# Changing a minibinder against a CoA-binding domain-containing protein

A phenylalanine stood out from a helix of the target, a CoA-binding domain-containing protein. With nearby methionine, leucine and phenylalanine side chains it formed a nonpolar surface, bordered by polar and basic residues. All structures and outcomes described here were computed; none was measured.

Target sequence: MPAIKEAAEAFLSHKRIAVTGVSRTPGSHGSNAVYQRLRERGYEAIAINPNAETVEGDPCYPSLGAVPGGVEAVVIGTRPDRALETVKEASSLGIGEVWMHRGPGGGSVDDAAAAWGREHGMTVIDGGCPLMFGPTADGGHKFMCALFKLSGNVPRSV

Starting binder: NLPFSPANQRRIARIILRFIRAVQANLDDEELLFAPKRRFLREARRYGISMRAALRAAYRLARRNPGDEVLQFQLRTFRIFVQLLQRRGEIPAQ

Here is the predicted structure of the unmutated complex.
């Protein structure tokens, strides 16, 4: 089983990454922070929000299927009860890598969705946050990762 | 329950800061993180530190250091961490 660090590095090796749950209210959600950091670090980040036409000053799309040119990987930032729907859509589009993020205020992890995705050949990271790893990391999020590993809130392997 | 006193609150604050600093010093080596956690829990047992006492001390530290954004984030994270420890039964609620 790969360590979460290895899985995160593989995920973050992609260029076109969708982020769901990006709120139209600037800076209001952990997904907004993930979206902005990906953009800052040179990724082609694409925001998904079915209830908005723009977020963070950028166009957003109502679904993964609506994204011109598709995406290679997905960060799920919506409520847990929306996760399975997104995992199934990603699967149908041939998107094989999904990250259900979990931050200090809550998260997006749904165990049934993670199990479904893995059963259908997908790589699923079910916890932690892209801001804790690799080129998108910072010192504050590394500290959070450390504490959440000690409390069982960040998986050690996937 | 640890009774309130300024001396007890200062002791709890020092224990929290020592823990935070030890974790911060070892962010890149996951195995080195367990020793700070064990030390924190040992001291919490020794001095009867509950989740509520730790949260109170962390809140007061944050209030006394309003311009220290790094510490503010660390203390917010610590408050969530100690609640998770309590849910796991590793420290008492009160």
């Amino acid at each position: 089983m790969p360590a979460i660090k290895e899985a995160a590095e593989a995920f973050l090796s992609h260029k076109r990454i969708a982020v769901t749950g990006v709120s139209r209210t600037p800076g209001s959600h952990g997904s907004n922070a993930v979206y902005q950091r990906l953009r800052e670090r040179g990724y082609e980040a694409i925001a998904i929000n079915p209830n908005a036409e723009t977020v963070e000053g950028d166009p957003c799309y109502p679904s993964l299927g609506a994204v011109p040119g598709g995406v290679e990987a997905v960060v799920i930032g919506t409520r847990p009860d929306r996760a399975l729907e997104t995992v199934k859509e990603a699967s149908s589009l041939g998107i094989g890598e999904v990250w259900m993020h979990r931050g200090p205020g809550g998260g997006s992890v749904d165990d049934a969705a993670a199990a479904w995705g893995r059963e259908h050949g997908m790589t699923v990271i079910d916890g932690g946050c892209p801001l804790m790893f690799g080129p998108t990391a910072d010192g504050g999020h590394k500290f959070m990762c450390a504490l959440f590993k000690l409390s069982g809130n960040v998986p050690r392997s996937v | 329950n640890l009774p309130f006193s300024p001396a007890n609150q200062r002791r709890i604050a020092r224990i929290i800061l020592r823990f935070i600093r030890a974790v911060q010093a070892n962010l890149d080596d996951e195995e080195l993180l367990f020793a700070p956690k064990r030390r924190f829990l040992r001291e919490a047992r020794r001095y009867g530190i509950s989740m509520r006492a730790a949260l109170r001390a962390a809140y007061r530290l944050a209030r006394r250091n309003p311009g220290d954004e790094v510490l503010q984030f660390q203390l917010r994270t610590f408050r969530i961490f100690v609640q998770l420890l309590q849910r796991r039964g590793e420290i008492p609620a009160q």

The binder had 94 residues, so every higher residue number below belongs to the target. Its first helix lay against the target's Phe143 and Leu147, its second met Ala146, Lys149, Leu150 and Arg156, and its fourth ran from Gly140 to Ser151. Each candidate was made from, and compared with, the best design so far, called the baseline.

## Aspartate in place of Arg88

With aspartate at position 88, in the fourth helix, predicted binding was reduced. Arginine had rested against the target's Ser151 and hydrogen-bonded to its backbone. Aspartate, shorter and unable to donate such a bond, only grazed the serine.

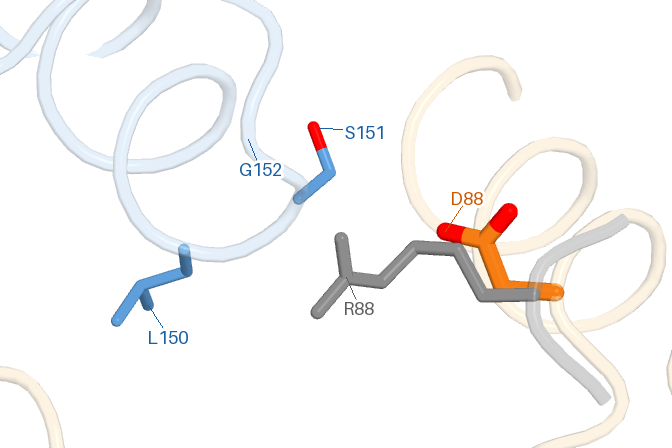
Aspartate (orange) in place of Arg88 (gray), with the target's Leu150, Ser151 and Gly152 in blue. Each close-up shows one of several predicted models, with close polar atoms joined by dashes; the text counts only contacts that most of the models share.

## Isoleucine in place of Phe81

Predicted affinity fell steeply when isoleucine replaced Phe81 in the same helix. The ring had covered Leu147, Leu150 and Ser151, and without it no reliable pose emerged. A smaller, branched side chain probably could not span that patch.

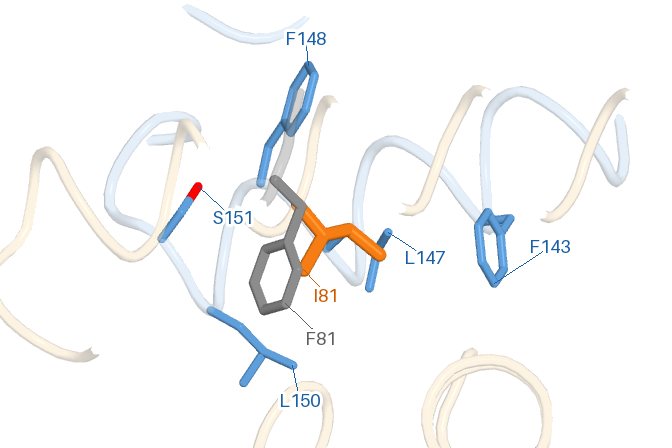
Isoleucine in place of Phe81, overlaid on the earlier design's pose, near the target's Leu147, Leu150 and Ser151.

## Valine in place of Ala44

The candidate with valine at position 44 was predicted to bind better and became the baseline. Neither residue at this second-helix position held a lasting contact with the target, so the interface offered no explanation.

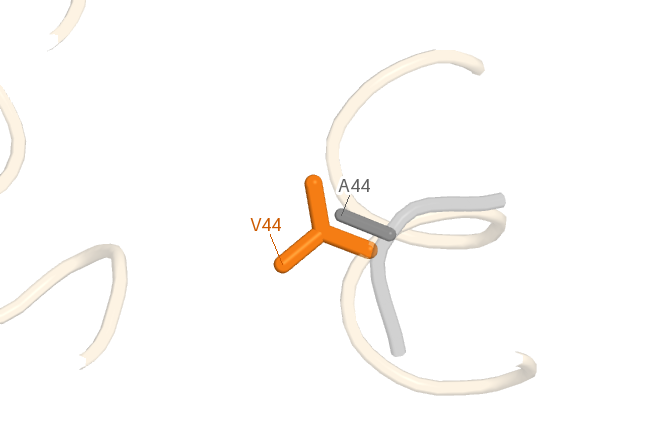
Valine in place of Ala44, with no target residue near enough to show.

## Glutamate in place of Arg64

Glutamate at position 64, in the third helix, greatly reduced predicted binding. Neither side chain engaged the target steadily, yet the binder's Glu30 lost its packing and salt bridge with Arg156, and Thr77 left Phe148. The charge reversal may have acted indirectly, by an unclear route.

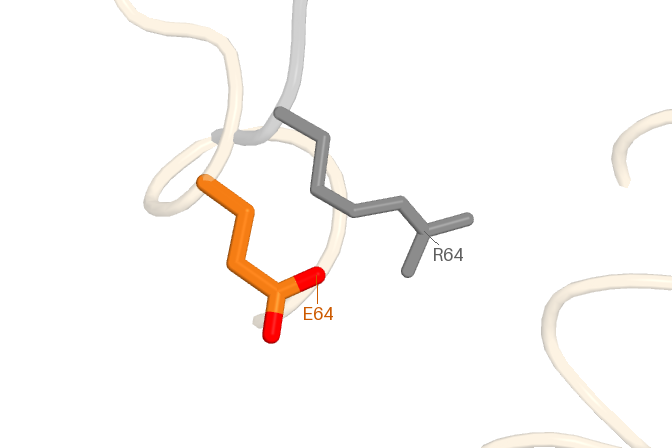
Glutamate in place of Arg64, with no target residue within drawing range.

## Glutamine in place of Glu30

Predicted affinity fell with glutamine at position 30 of the second helix. Glutamate had formed salt bridges with Lys149 and Arg156. The neutral amide still touched Lys149 and hydrogen-bonded to it but lost Arg156, while Thr77 lost Phe148. This basic edge appeared to prefer a negative charge.

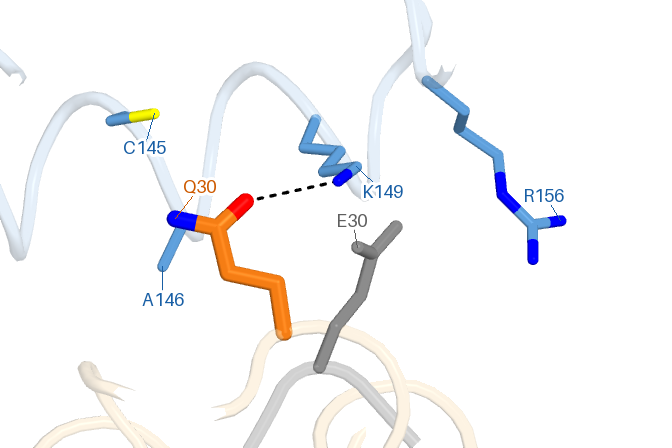
Glutamine in place of Glu30, near the target's Lys149 and Arg156.

## Leucine in place of Arg88

A candidate carrying leucine at position 88 was predicted to bind worse. It still lay against Ser151, but the backbone hydrogen bond disappeared, as did the contact between Thr77 and Phe148. Together with the aspartate result, this suggested a need for a long hydrogen-bond donor.

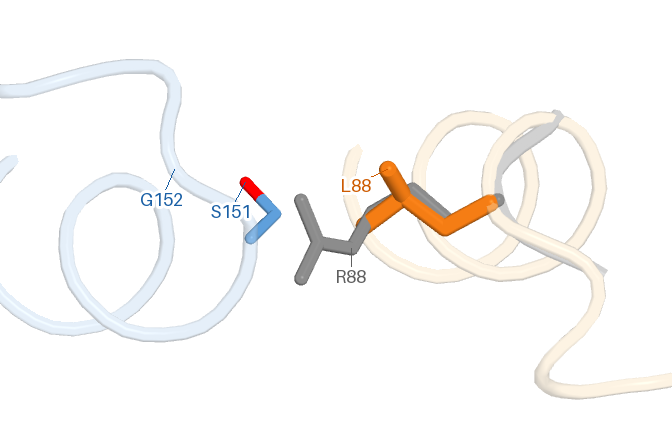
Leucine in place of Arg88, beside the target's Ser151 and Gly152.

## Valine in place of Ile20

Shortening Ile20 to valine sharply reduced predicted binding. Isoleucine had pressed against Phe143 from the first helix, whereas the valine candidate had no dependable pose. Only one carbon was removed, implying a close fit against the ring.

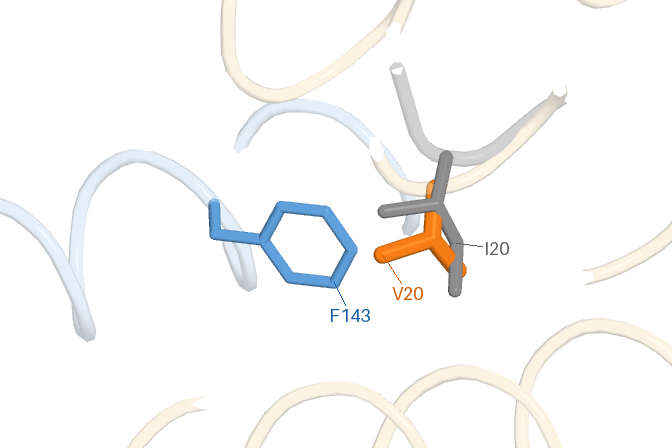
Valine in place of Ile20, with the target's Phe143.

## Methionine in place of Ile80

With methionine at position 80, in the fourth helix, predicted affinity fell. It kept isoleucine's contact with Phe148 and also reached Pro104, but Glu30 no longer packed against Arg156, nor Thr77 against Phe148. The extra reach may have come at the cost of fit elsewhere.

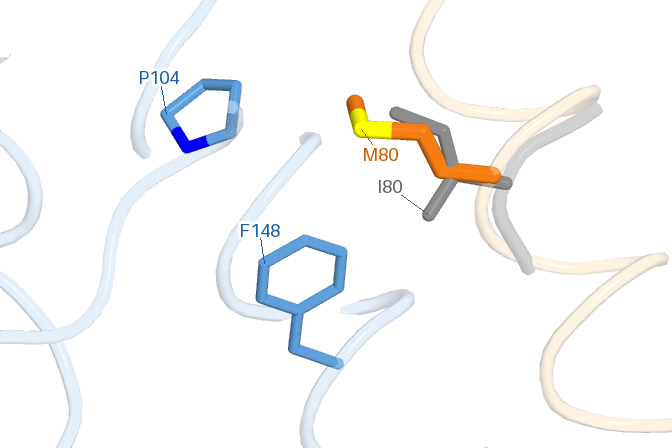
Methionine in place of Ile80, near the target's Pro104 and Phe148.

## Serine in place of Thr77

The candidate with serine at position 77 was predicted to bind far worse. From the fourth helix, threonine had nestled among Phe143, Met144, Leu147 and Phe148. Serine retained only Phe143, and Glu30 lost its salt bridge with Lys149. Threonine's methyl group probably filled this nonpolar hollow.

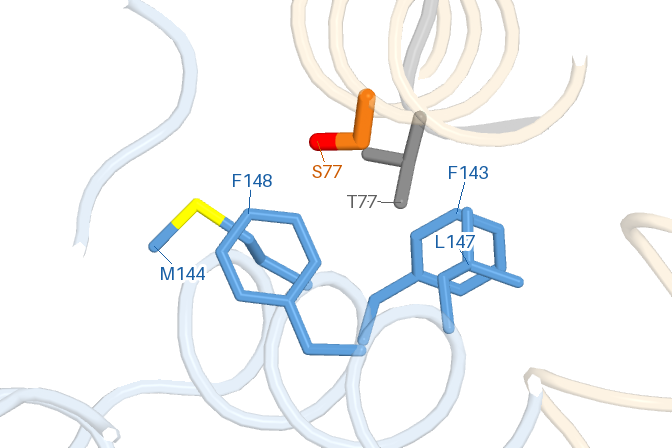
Serine in place of Thr77, among the target's Phe143, Met144, Leu147 and Phe148.

## Methionine in place of Phe34

Predicted binding was improved by methionine at position 34, which joined Val44 in the baseline. The ring had leaned on Leu150 and Arg156 from the second helix, while methionine merely brushed Leu150. Lighter contact did not itself explain the gain, though a flexible chain may have suited this edge better than a rigid ring.

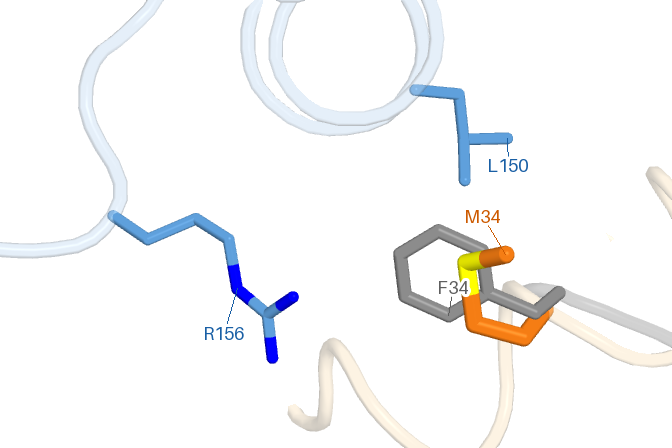
Methionine in place of Phe34, near the target's Leu150 and Arg156.

## Tryptophan in place of Ile20 and histidine in place of Gln24

Tryptophan at position 20 together with histidine at 24 made predicted affinity fall steeply. Both original first-helix residues had touched Phe143, and the candidate had no trustworthy pose. The new rings may have crowded the phenylalanine, but their effects could not be separated.

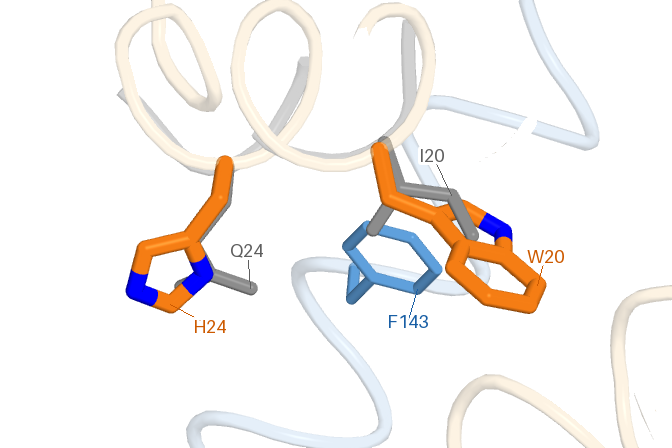
Tryptophan in place of Ile20 and histidine in place of Gln24, with the target's Phe143.

## Asparagine in place of Gln24

Asparagine at position 24 reduced predicted binding. Like glutamine, it touched Phe143, but Thr77 lost Phe148. The shorter amide may have altered how the binder sat, although its own contacts did not show why.

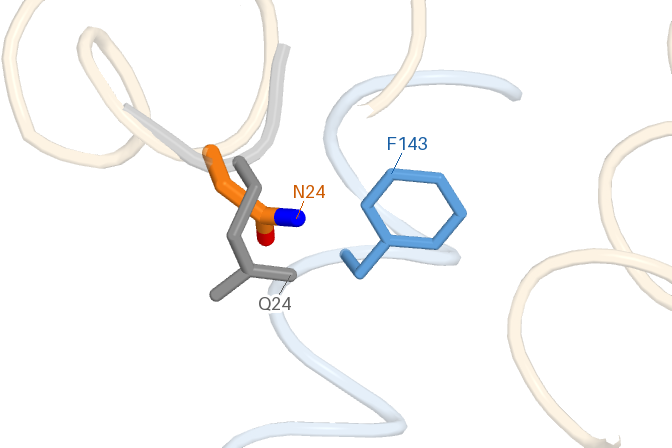
Asparagine in place of Gln24, beside the target's Phe143.

## Arginine in place of Lys37

With arginine at position 37, in the second helix, the binder was predicted to bind worse. Both side chains lay against Leu150 and hydrogen-bonded to its backbone, leaving the loss unexplained.

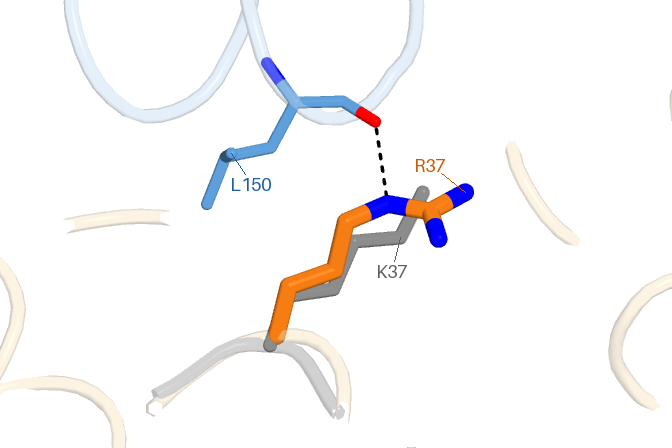
Arginine in place of Lys37, beside the target's Leu150.

## Glycine in place of Pro3 and glutamine in place of Leu84

Predicted affinity rose with glycine at position 3 and glutamine at 84, and both entered the baseline. Position 3, in a loop, had no persistent target contact before or after. In the fourth helix, glutamine preserved leucine's packing against Phe148, Ser151 and Asn153 and added a hydrogen bond to Ser151. An amide plausibly suited this partly polar patch, but neither change was tested alone.

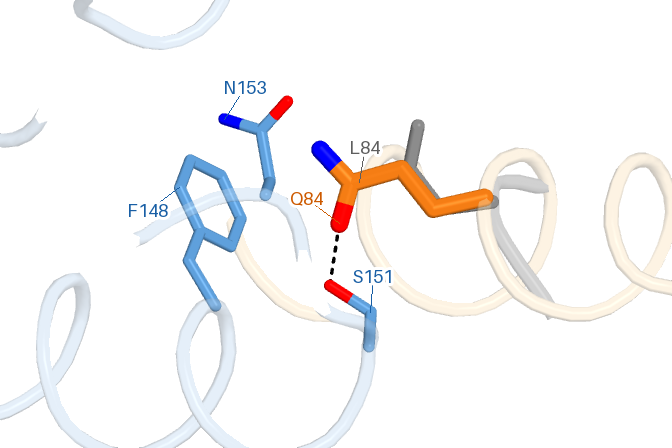
Glutamine in place of Leu84, near the target's Phe148, Ser151 and Asn153.

## Arginine in place of Met34

Predicted binding was essentially unchanged with arginine at position 34, and methionine stayed. Methionine had only skimmed Leu150 and Arg156; arginine brought a like charge near Arg156 without evident cost. This lightly engaged position seemed to accept either flexible side chain.

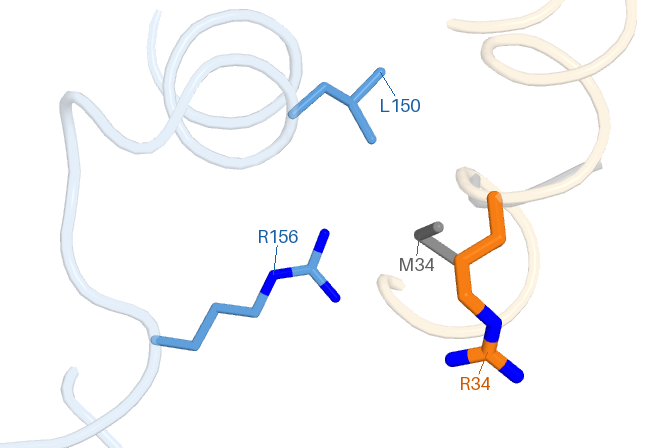
Arginine in place of Met34, near the target's Leu150 and Arg156.

## Glycine in place of Gln84

Glycine at position 84 greatly reduced predicted binding. Glutamine's hydrogen bond and its contact with Phe148 vanished, leaving glancing contact with Ser151 and Asn153. The binder's Arg88 also lost its bond to the Ser151 backbone. Glycine probably left a gap and may have loosened the helix.

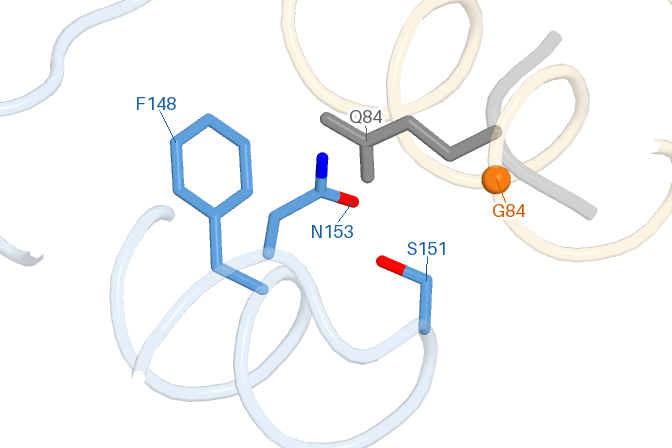
Glycine in place of Gln84, near the target's Phe148, Ser151 and Asn153.

## Aspartate in place of Leu27 and serine in place of Gln84

The candidate combining aspartate at position 27 with serine at 84 was predicted to bind worse. Leucine, in a loop, had rested on Lys142 and Phe143; aspartate only grazed them, Gly139 and Ala146. Serine hydrogen-bonded to Asn153 but gave up glutamine's packing and its bond to Ser151. Either loss could have been responsible.

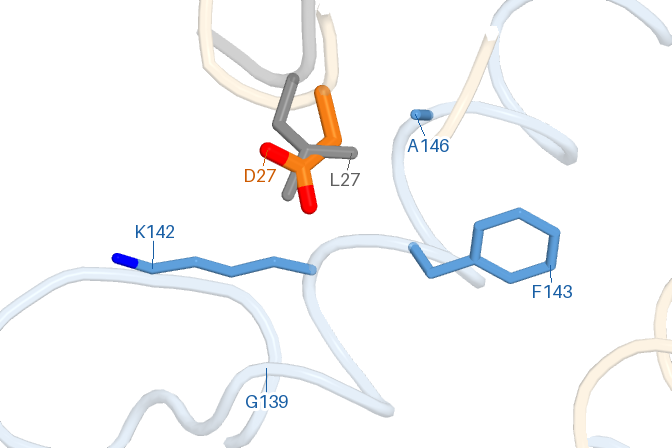
Aspartate in place of Leu27, near the target's Gly139, Lys142, Phe143 and Ala146.

## The resulting design

The best design carried Gly3, Met34, Val44 and Gln84. It was predicted to bind far better than the starting binder, with a confidently modelled interface.

Final binder: NLGFSPANQRRIARIILRFIRAVQANLDDEELLMAPKRRFLREVRRYGISMRAALRAAYRLARRNPGDEVLQFQLRTFRIFVQQLQRRGEIPAQ

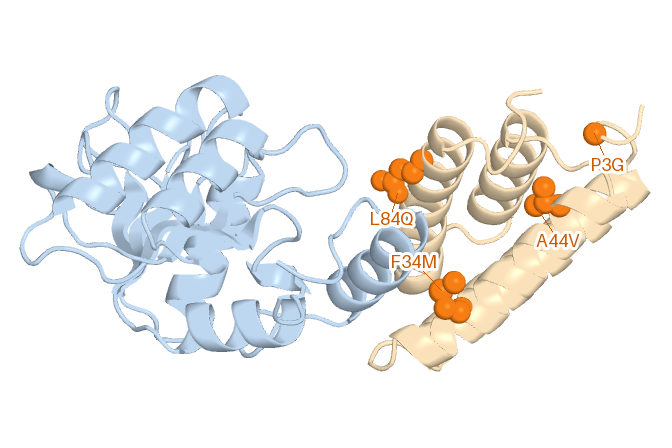
The whole final complex, with the target pale blue, the binder pale orange and side chains that differ from the start as orange spheres.

## What this target wanted

The predictions favored close packing over the target's nonpolar helix: isoleucine at binder position 20 and glutamine at 24 against Phe143, threonine at 77 in the neighboring hollow, isoleucine at 80 against Phe148, and phenylalanine at 81 across Leu147, Leu150 and Ser151. The binder's Phe19, Val23, Leu27, Leu33 and Phe73 extended that cover, though none was tested alone.

Around the rim, they favored a negative charge at position 30 for Lys149 and Arg156, lysine at 37 for the Leu150 backbone, and arginine at 88 for the Ser151 backbone. Position 84 appeared to suit a side chain that could both pack and hydrogen-bond, and position 34 a flexible one. Away from the interface, Val44 and Arg64 were preferred for unclear reasons.

The changes to avoid, by these predictions, were smaller side chains at positions 20, 77, 81 and 84, paired rings at 20 and 24, a charge reversal at 64, and loss of the rim's salt bridges or backbone hydrogen bonds.